The target was a DinB-like domain-containing protein from Bacillales, and the binder was an 87-residue minibinder. The site posed a mixed chemical problem. Leucine, valine and phenylalanine side chains offered greasy surface, but serines, asparagines, glutamines and histidines lay among them, along with a glycine-bearing loop and a few charges of both signs. A binder had to cover the greasy parts without stranding the polar ones. All structures and binding verdicts here were computed; nothing was measured.

Target sequence: MNAFFYKQFEITRGQLLQEVGGISSDIVDVQPEGFNNTIHWHVGHVLTVTEQFLFGFPKASTHLPEEYLQLFGNGTKPADWSGEVPSVEELVLQLKDQLVRMKDISDDFLAQPLAQPFHGLQTHGELASLSLSHESNHLGQLHAIKLVATRTGLHK

Starting binder sequence: SSEEKFLRLLQLMNQFMRAVPEALALAIIEKLGDDDDDDDDDDDDDDEVKELEELLKGLSLEELEEIMDGMEEMQIAMFKAIMAAAQ

This is the structural model for those sequences.
Amino acid sequence: MNAFFYKQFEITRGQLLQEVGGISSDIVDVQPEGFNNTIHWHVGHVLTVTEQFLFGFPKASTHLPEEYLQLFGNGTKPADWSGEVPSVEELVLQLKDQLVRMKDISDDFLAQPLAQPFHGLQTHGELASLSLSHESNHLGQLHAIKLVATRTGLHK
Amino acid sequence: SSEEKFLRLLQLMNQFMRAVPEALALAIIEKLGDDDDDDDDDDDDDDEVKELEELLKGLSLEELEEIMDGMEEMQIAMFKAIMAAAQ
Repeated sequence: MNAFFYKQFEITRGQLLQEVGGISSDIVDVQPEGFNNTIHWHVGHVLTVTEQFLFGFPKASTHLPEEYLQLFGNGTKPADWSGEVPSVEELVLQLKDQLVRMKDISDDFLAQPLAQPFHGLQTHGELASLSLSHESNHLGQLHAIKLVATRTGLHK
Repeated sequence: SSEEKFLRLLQLMNQFMRAVPEALALAIIEKLGDDDDDDDDDDDDDDEVKELEELLKGLSLEELEEIMDGMEEMQIAMFKAIMAAAQ
């Protein structure tokens, strides 16, 4: 991955990690009015979908537990969780590791066509750009949950 | 070059994608009505967020929730539009 492109992932992931690191454990599972998800879910969702998009798409990566797809994948929500869910702290460690692994993605790989088009995207580089945008979107939503939860006193 | 233009459009889109949920959150907080007043010590001083909040203030809580729920679909649609525009 060229240095300019990697820098964008590094900046966005750094903002996400800073935002999450400042959040009390009492808030991460609050679902305020207006939201269908929680901070905890958004952290897992960024990790899980970024792994899907950047590391062997469309094949499943073996770096994360298989159950993350059922917990955090597209179309999931915290209301459906049953059983054990990894902590935000565990997910943060995995997000840090994932950022380091992104350095090893070659520019030659990013230039290769996807096995099948995905939302009209044709190369792994285009999919990686979508993934960067996806992370930025969920960072904004996570920040919004934090604002509502902390300023309205919904969590005690 | 066209790659540089795409990356700049992507940066602007991503800034917008962060501003919208913040503006929605501020509008939701006002509708919930607790201690609002106040004061405004808003450390989020992004003028663009405040302008977006002004546009969103007239919406109901249900309409704000629907916009928040649609954020990922909006992100994908905008991404495809800037890809088409850059090429």

The binder met the target mainly through its helix 1 and helix 3. In the starting model, helix 1 ran along target helix residues from S129 to T152, while helix 3 reached the target's loop residues G34, F35 and N36, the loop around H119 and L121, and the helix residues S133, H134 and N137. Each mutant carried two swaps and was compared with the incumbent, the best design so far. It replaced the incumbent only if it scored higher.

## E65→R with D69→F

Both swaps sat on binder helix 3, facing the target's G34–N36 loop. The mutant scored far below the incumbent, which stayed in place. Before, E65 hydrogen-bonded to the backbone of the target's G34 and D69 hydrogen-bonded to the target's N36. Afterwards R65 and F69 still touched those residues, but neither hydrogen bond remained. Losing two polar links probably hurt, since a phenylalanine side chain cannot replace the one D69 made. The pair was tested together, so the blame could not be divided.

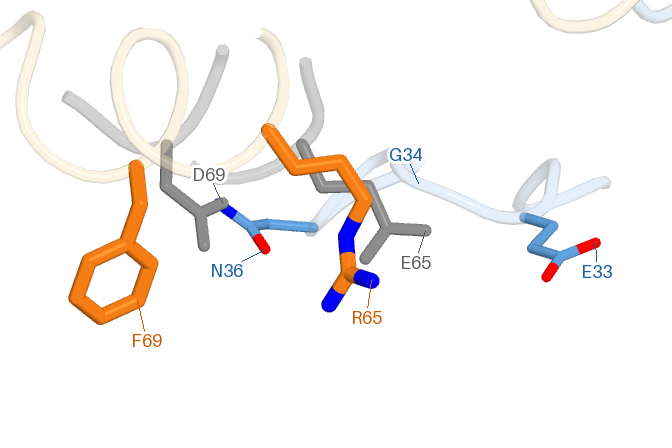
Close-up of E65→R and D69→F, with the old side chains in gray, the new ones in orange and the target's E33, G34 and N36 in blue. Dashes in these pictures mark polar contacts in a single prediction; only those that persist from model to model count as bonds in the text.

## D41→N with E65→Q

D41 lay in the binder's loop, and E65 was again the helix 3 residue beside the target's G34. Predicted binding was strongly reduced, and the incumbent was kept. Position 41 had no steady target contact before or after. Q65 was nearly the size of the glutamate but carried no charge; it lost the hydrogen bond to the backbone of G34 and made only slight contact there. The acidic group may therefore have mattered at position 65, although the double swap left that unproven.

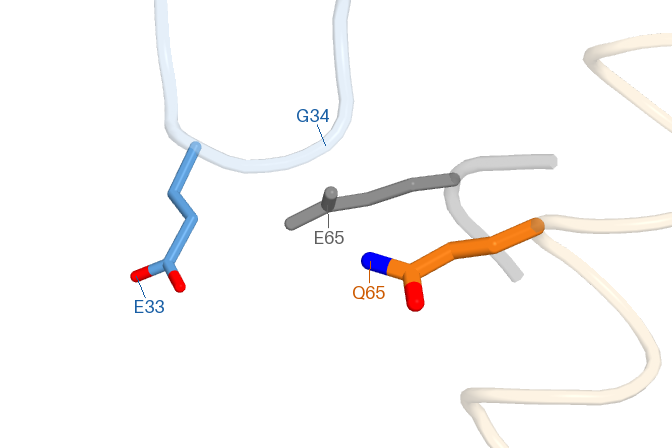
Close-up of E65→Q, with the target's E33 and G34.

## A25→E with L26→K

These neighbors sat on binder helix 1, where A25 rested against the target's A144 and L147 and L26 only grazed the target's R151. The paired swap was predicted to be highly damaging, so the incumbent held. The model could no longer place either new side chain reliably. A likely reason is that charged groups suited this largely apolar patch poorly, but the two swaps were not separated.

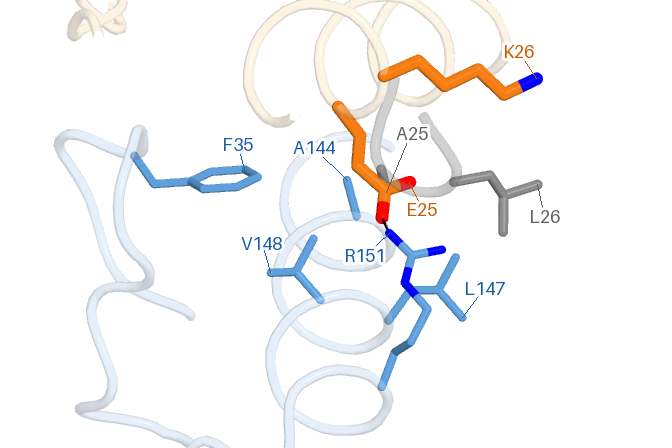
Close-up of A25→E and L26→K, with the target's F35, A144, L147, V148 and R151.

## L7→W with M83→L

One swap was near the start of helix 1 and the other near the end of helix 3. This mutant scored above the incumbent and took its place. L7 had touched only the target's F4, whereas W7 covered F4, F5, Q8 and L132. L83 kept the methionine's contacts with the target's L121 and E126. The broad aromatic tryptophan probably gained from the larger greasy area, though M83→L could have contributed too.

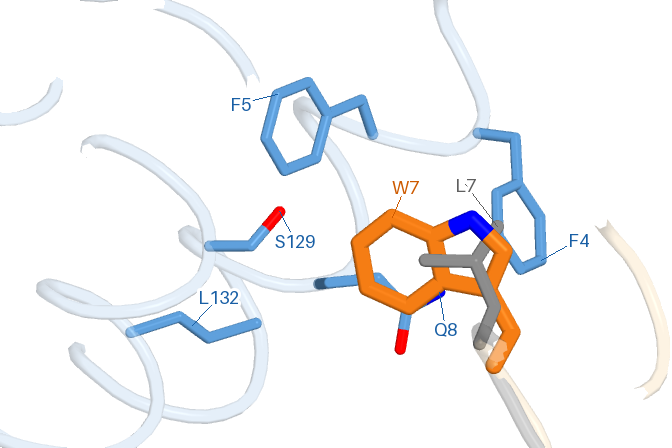
Close-up of L7→W, with the target's F4, F5, Q8, S129 and L132.

## N14→S with L61→N

N14 was on helix 1 against the target's S133 and S136; L61 was on helix 3 against the target's E33. The modelled interaction became far weaker, and the incumbent carried on. S14 made only a faint contact with S136, while N61 kept its contact with E33 and added a hydrogen bond. Serine's shorter side chain may have left position 14 underfilled. The new bond at position 61 did not rescue the pair.

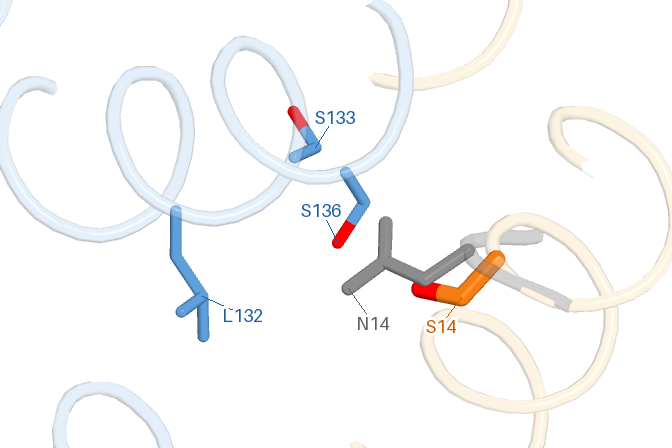
Close-up of N14→S, with the target's L132, S133 and S136.

## L10→K with E65→L

Helix 1 received a lysine in place of a leucine, and helix 3 a leucine in place of a glutamate. The result scored far below the incumbent, which was retained. L10 had only brushed the target's S129, L132 and S133, while K10 formed hydrogen bonds to S129, including its backbone. L65 still rested on the target's G34. These local contacts did not explain so large a drop, and two lost elsewhere, D34 with T152 and Q75 with H134, gave only a partial hint.

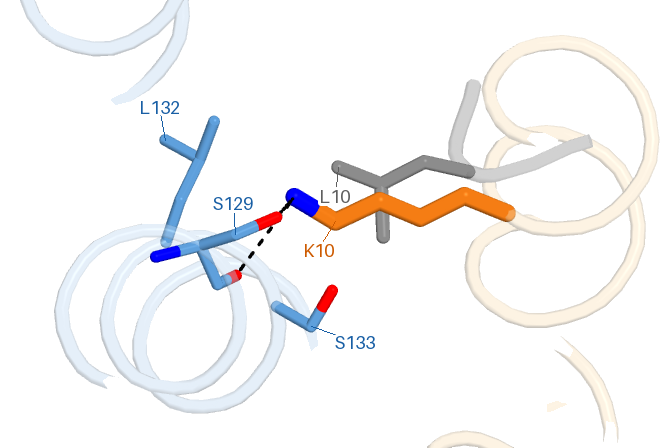
Close-up of L10→K, with the target's S129, L132 and S133.

## M71→Q with K80→A

Both positions were on helix 3, with M71 against the target's Q141 and K80 against the target's H119. Together the swaps were predicted to be severely damaging; the incumbent remained. Q71 made only marginal contact with N137 and Q141, and A80 had no steady partner. Alanine was probably too short to cover H119 as lysine had. Helix 1 also lost contacts, with M17 leaving N137 and E22 leaving H143 and L147.

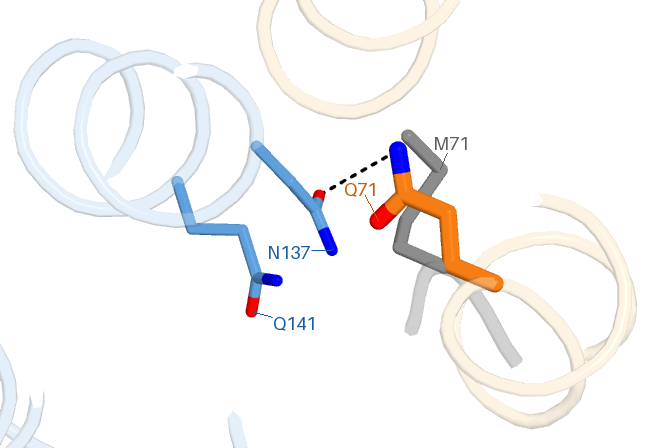
Close-up of M71→Q, with the target's N137 and Q141.

## I28→S with L61→I

I28, on helix 1, covered the target's F35 and V148, and L61, on helix 3, lay against the target's E33. Predicted binding fell sharply, leaving the incumbent unchanged. S28 lost both greasy partners and barely met E33, while I61 had no steady contact. A small polar side chain was probably a poor substitute beside F35 and V148. The swap at position 61 may have added to the loss.

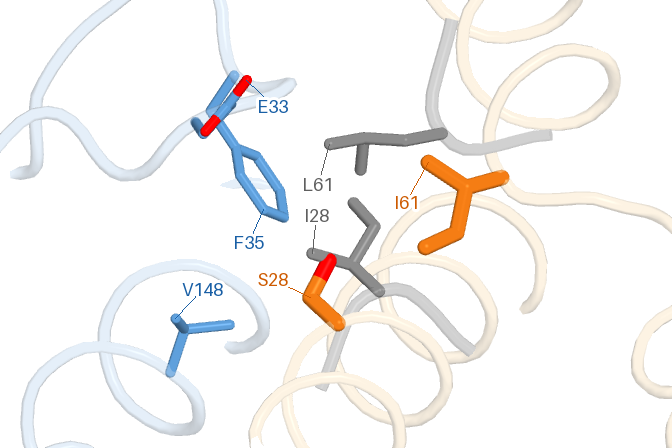
Close-up of I28→S and L61→I, with the target's E33, F35 and V148.

## R18→L with M71→Y

R18 was on helix 1, hydrogen-bonded to the target's Q15 and resting on L139; M71 was on helix 3 beside the target's Q141. The mutant scored far below the incumbent and was set aside. L18 kept L139 but lost the bond to Q15, which an apolar leucine side chain could not make; that loss probably contributed. Y71 kept Q141 and added N137, so its own contacts gave no reason for the fall.

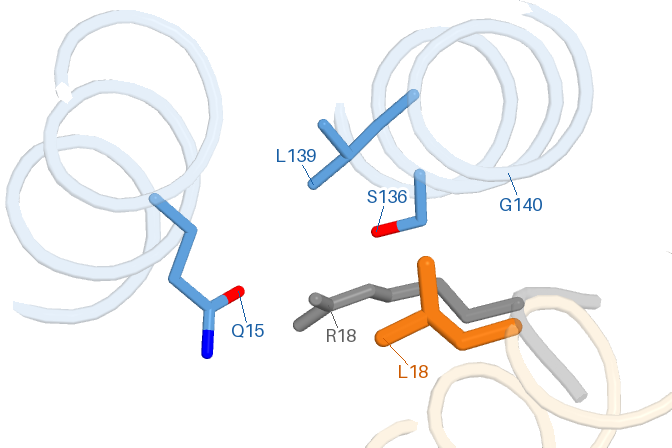
Close-up of R18→L, with the target's Q15, S136, L139 and G140.

## I29→Y with E65→Y

Tyrosine entered both helices, at I29 on helix 1 and E65 on helix 3. The modelled interaction was much weaker, and the incumbent stayed. I29 had covered the target's L147, V148, R151 and T152. Y29 kept the first three and gained a hydrogen bond to the backbone of L147, but lost T152. Y65 still lay on G34. The direct contacts therefore explained little, though R18 and E22 lost target contacts nearby, perhaps because the bulkier side chains disturbed the fit.

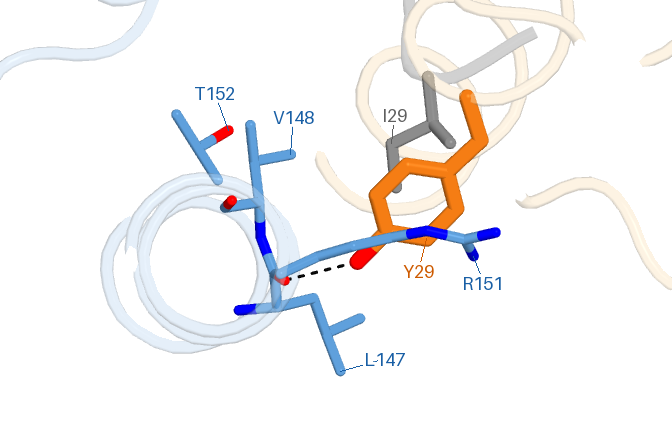
Close-up of I29→Y, with the target's L147, V148, R151 and T152.

## P21→A with Q75→M

P21 sat on helix 1 against the target's G140 and Q141, and Q75 on helix 3 against S133, H134 and N137. Predicted binding improved, making this mutant the new incumbent. A21 kept G140 but gave up Q141. M75 lost the glutamine's hydrogen bond to S133, yet held all three neighbors and added the target's L130. The greasier methionine probably suited that mixed patch, but P21→A was not tested alone.

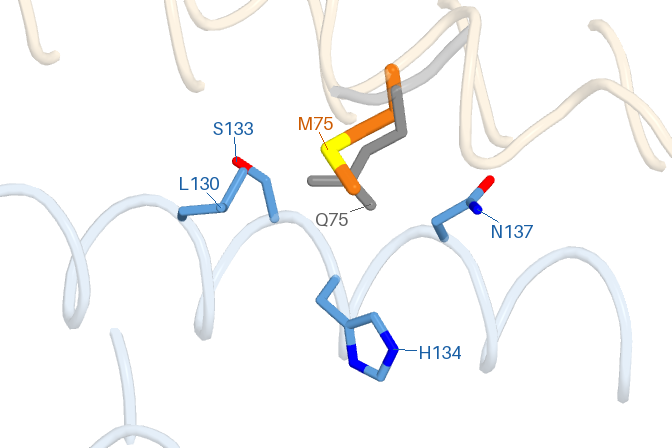
Close-up of Q75→M, with the target's L130, S133, H134 and N137.

## E65→L with M75→N

Both swaps were on helix 3, the second at the newly installed methionine. The mutant scored far below the incumbent, so M75 and E65 were kept. L65 still rested on the target's G34. N75 hydrogen-bonded to S133 but lost L130, H134 and N137. Its shorter, polar side chain probably covered too little of the patch, although E65→L could have shared the blame.

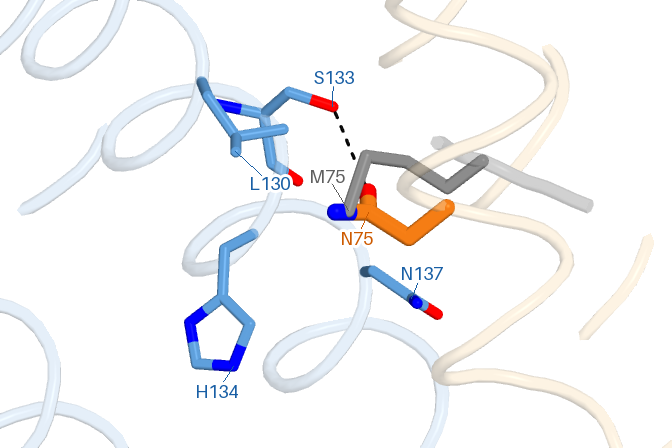
Close-up of M75→N, with the target's L130, S133, H134 and N137.

## A25→R with K80→E

A25 on helix 1 touched the target's A144 and L147, and K80 on helix 3 touched the target's H119. This combination was predicted to be highly damaging, and the incumbent stood. Neither R25 nor E80 received a dependable placement in the model. The long, charged arginine probably fitted badly beside A144 and L147, but the effect of each swap remained unresolved.

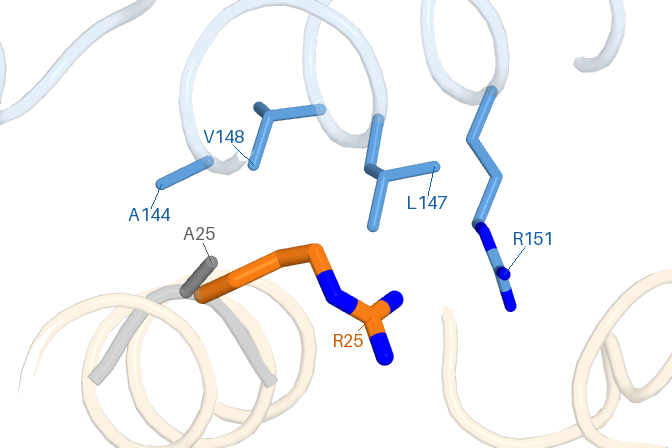
Close-up of A25→R, with the target's A144, L147, V148 and R151.

## A25→G with D34→N

This time A25 on helix 1 became glycine, and D34, a loop residue resting on the target's T152, became asparagine. The pair was predicted to be tolerated, with binding essentially unchanged; the incumbent was not replaced. G25 only skimmed the target's A144 and V148, and N34 made light contact with T152. Both replacements were small or similar in size and brought no new charge, which may be why little changed.

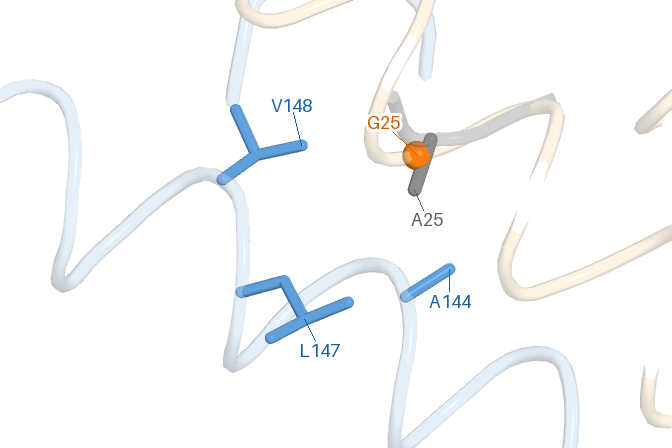
Close-up of A25→G, with the target's A144, L147 and V148.

## D36→Q with F79→G

D36 lay in the loop, near the target's R151, and F79 on helix 3 covered the target's L121, S129 and L130. Predicted binding was plainly reduced, and the incumbent remained. Q36 made only slight contacts, with R151, T152 and G153. G79 had no steady contact at all. Glycine has no side chain to fill the space left by phenylalanine, which probably accounted for much of the loss, though D36→Q was not isolated.

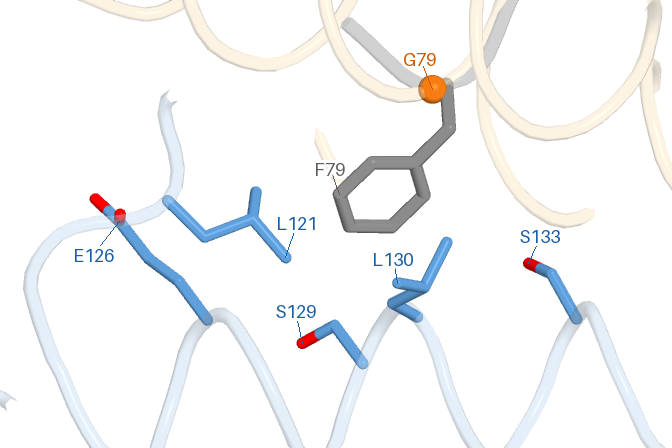
Close-up of F79→G, with the target's L121, E126, S129, L130 and S133.

## E22→K with I28→F

Both swaps were on helix 1, where E22 touched the target's H143 and L147 and I28 touched F35 and V148. The mutant scored about level with the incumbent, which kept its place. K22 held L147 but lost H143. F28 held F35 and exchanged V148 for G34. Phenylalanine was still apolar, which may explain why position 28 accepted it.

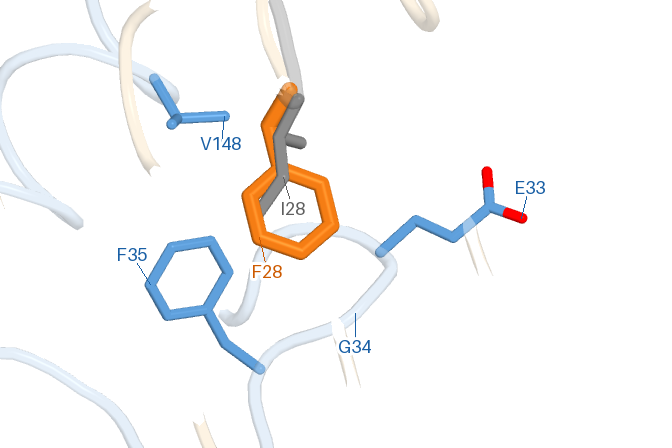
Close-up of I28→F, with the target's E33, G34, F35 and V148.

## The best design

The overall best was the incumbent carrying L7→W, M83→L, P21→A and Q75→M. Its predicted binding was far better than the starting design's.

Final binder sequence: SSEEKFWRLLQLMNQFMRAVAEALALAIIEKLGDDDDDDDDDDDDDDEVKELEELLKGLSLEELEEIMDGMEEMMIAMFKAILAAAQ

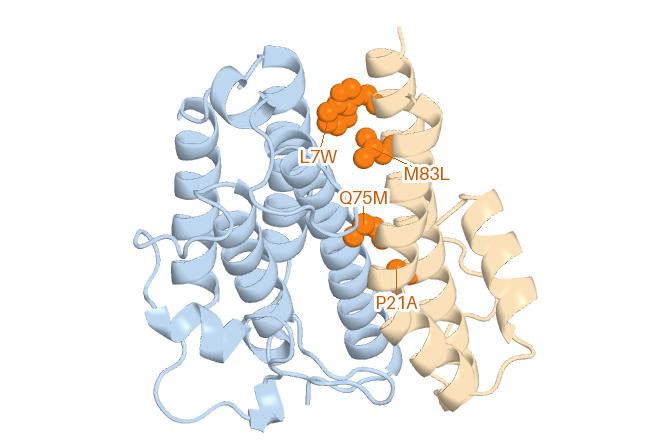
The whole final complex, with the target in pale blue, the binder in pale orange and the side chains that differ from the start as orange spheres.

## What this target wanted from a binder

On helix 1, the predictions favored a broad aromatic at position 7, over the target's F4, F5 and L132, and a greasy side chain at position 28, where phenylalanine was tolerated but serine appeared in a failed pair. Position 25 favored something small and uncharged: glycine was tolerated, while both mutants with a charge there scored far lower. N14, R18 and I29 were also best left alone, each on the evidence of one paired swap.

On helix 3, methionine at position 75 was favored over glutamine and asparagine, and F79 was worth keeping to cover L121, S129 and L130. E65 deserved particular caution: arginine, glutamine, leucine and tyrosine all appeared in mutants that scored far lower, though always beside a second swap. D69, M71 and K80 likewise had no successful replacement, and leucine at position 83 was compatible with improvement.

The predictions thus favored greasy coverage where the target was greasy, with selected polar partners kept for Q15, N36 and the serines. They disfavored charge at position 25 and lost bulk at position 79. A new hydrogen bond alone was no guarantee: K10, Y29, N61 and N75 each gained or made one in mutants that scored far lower.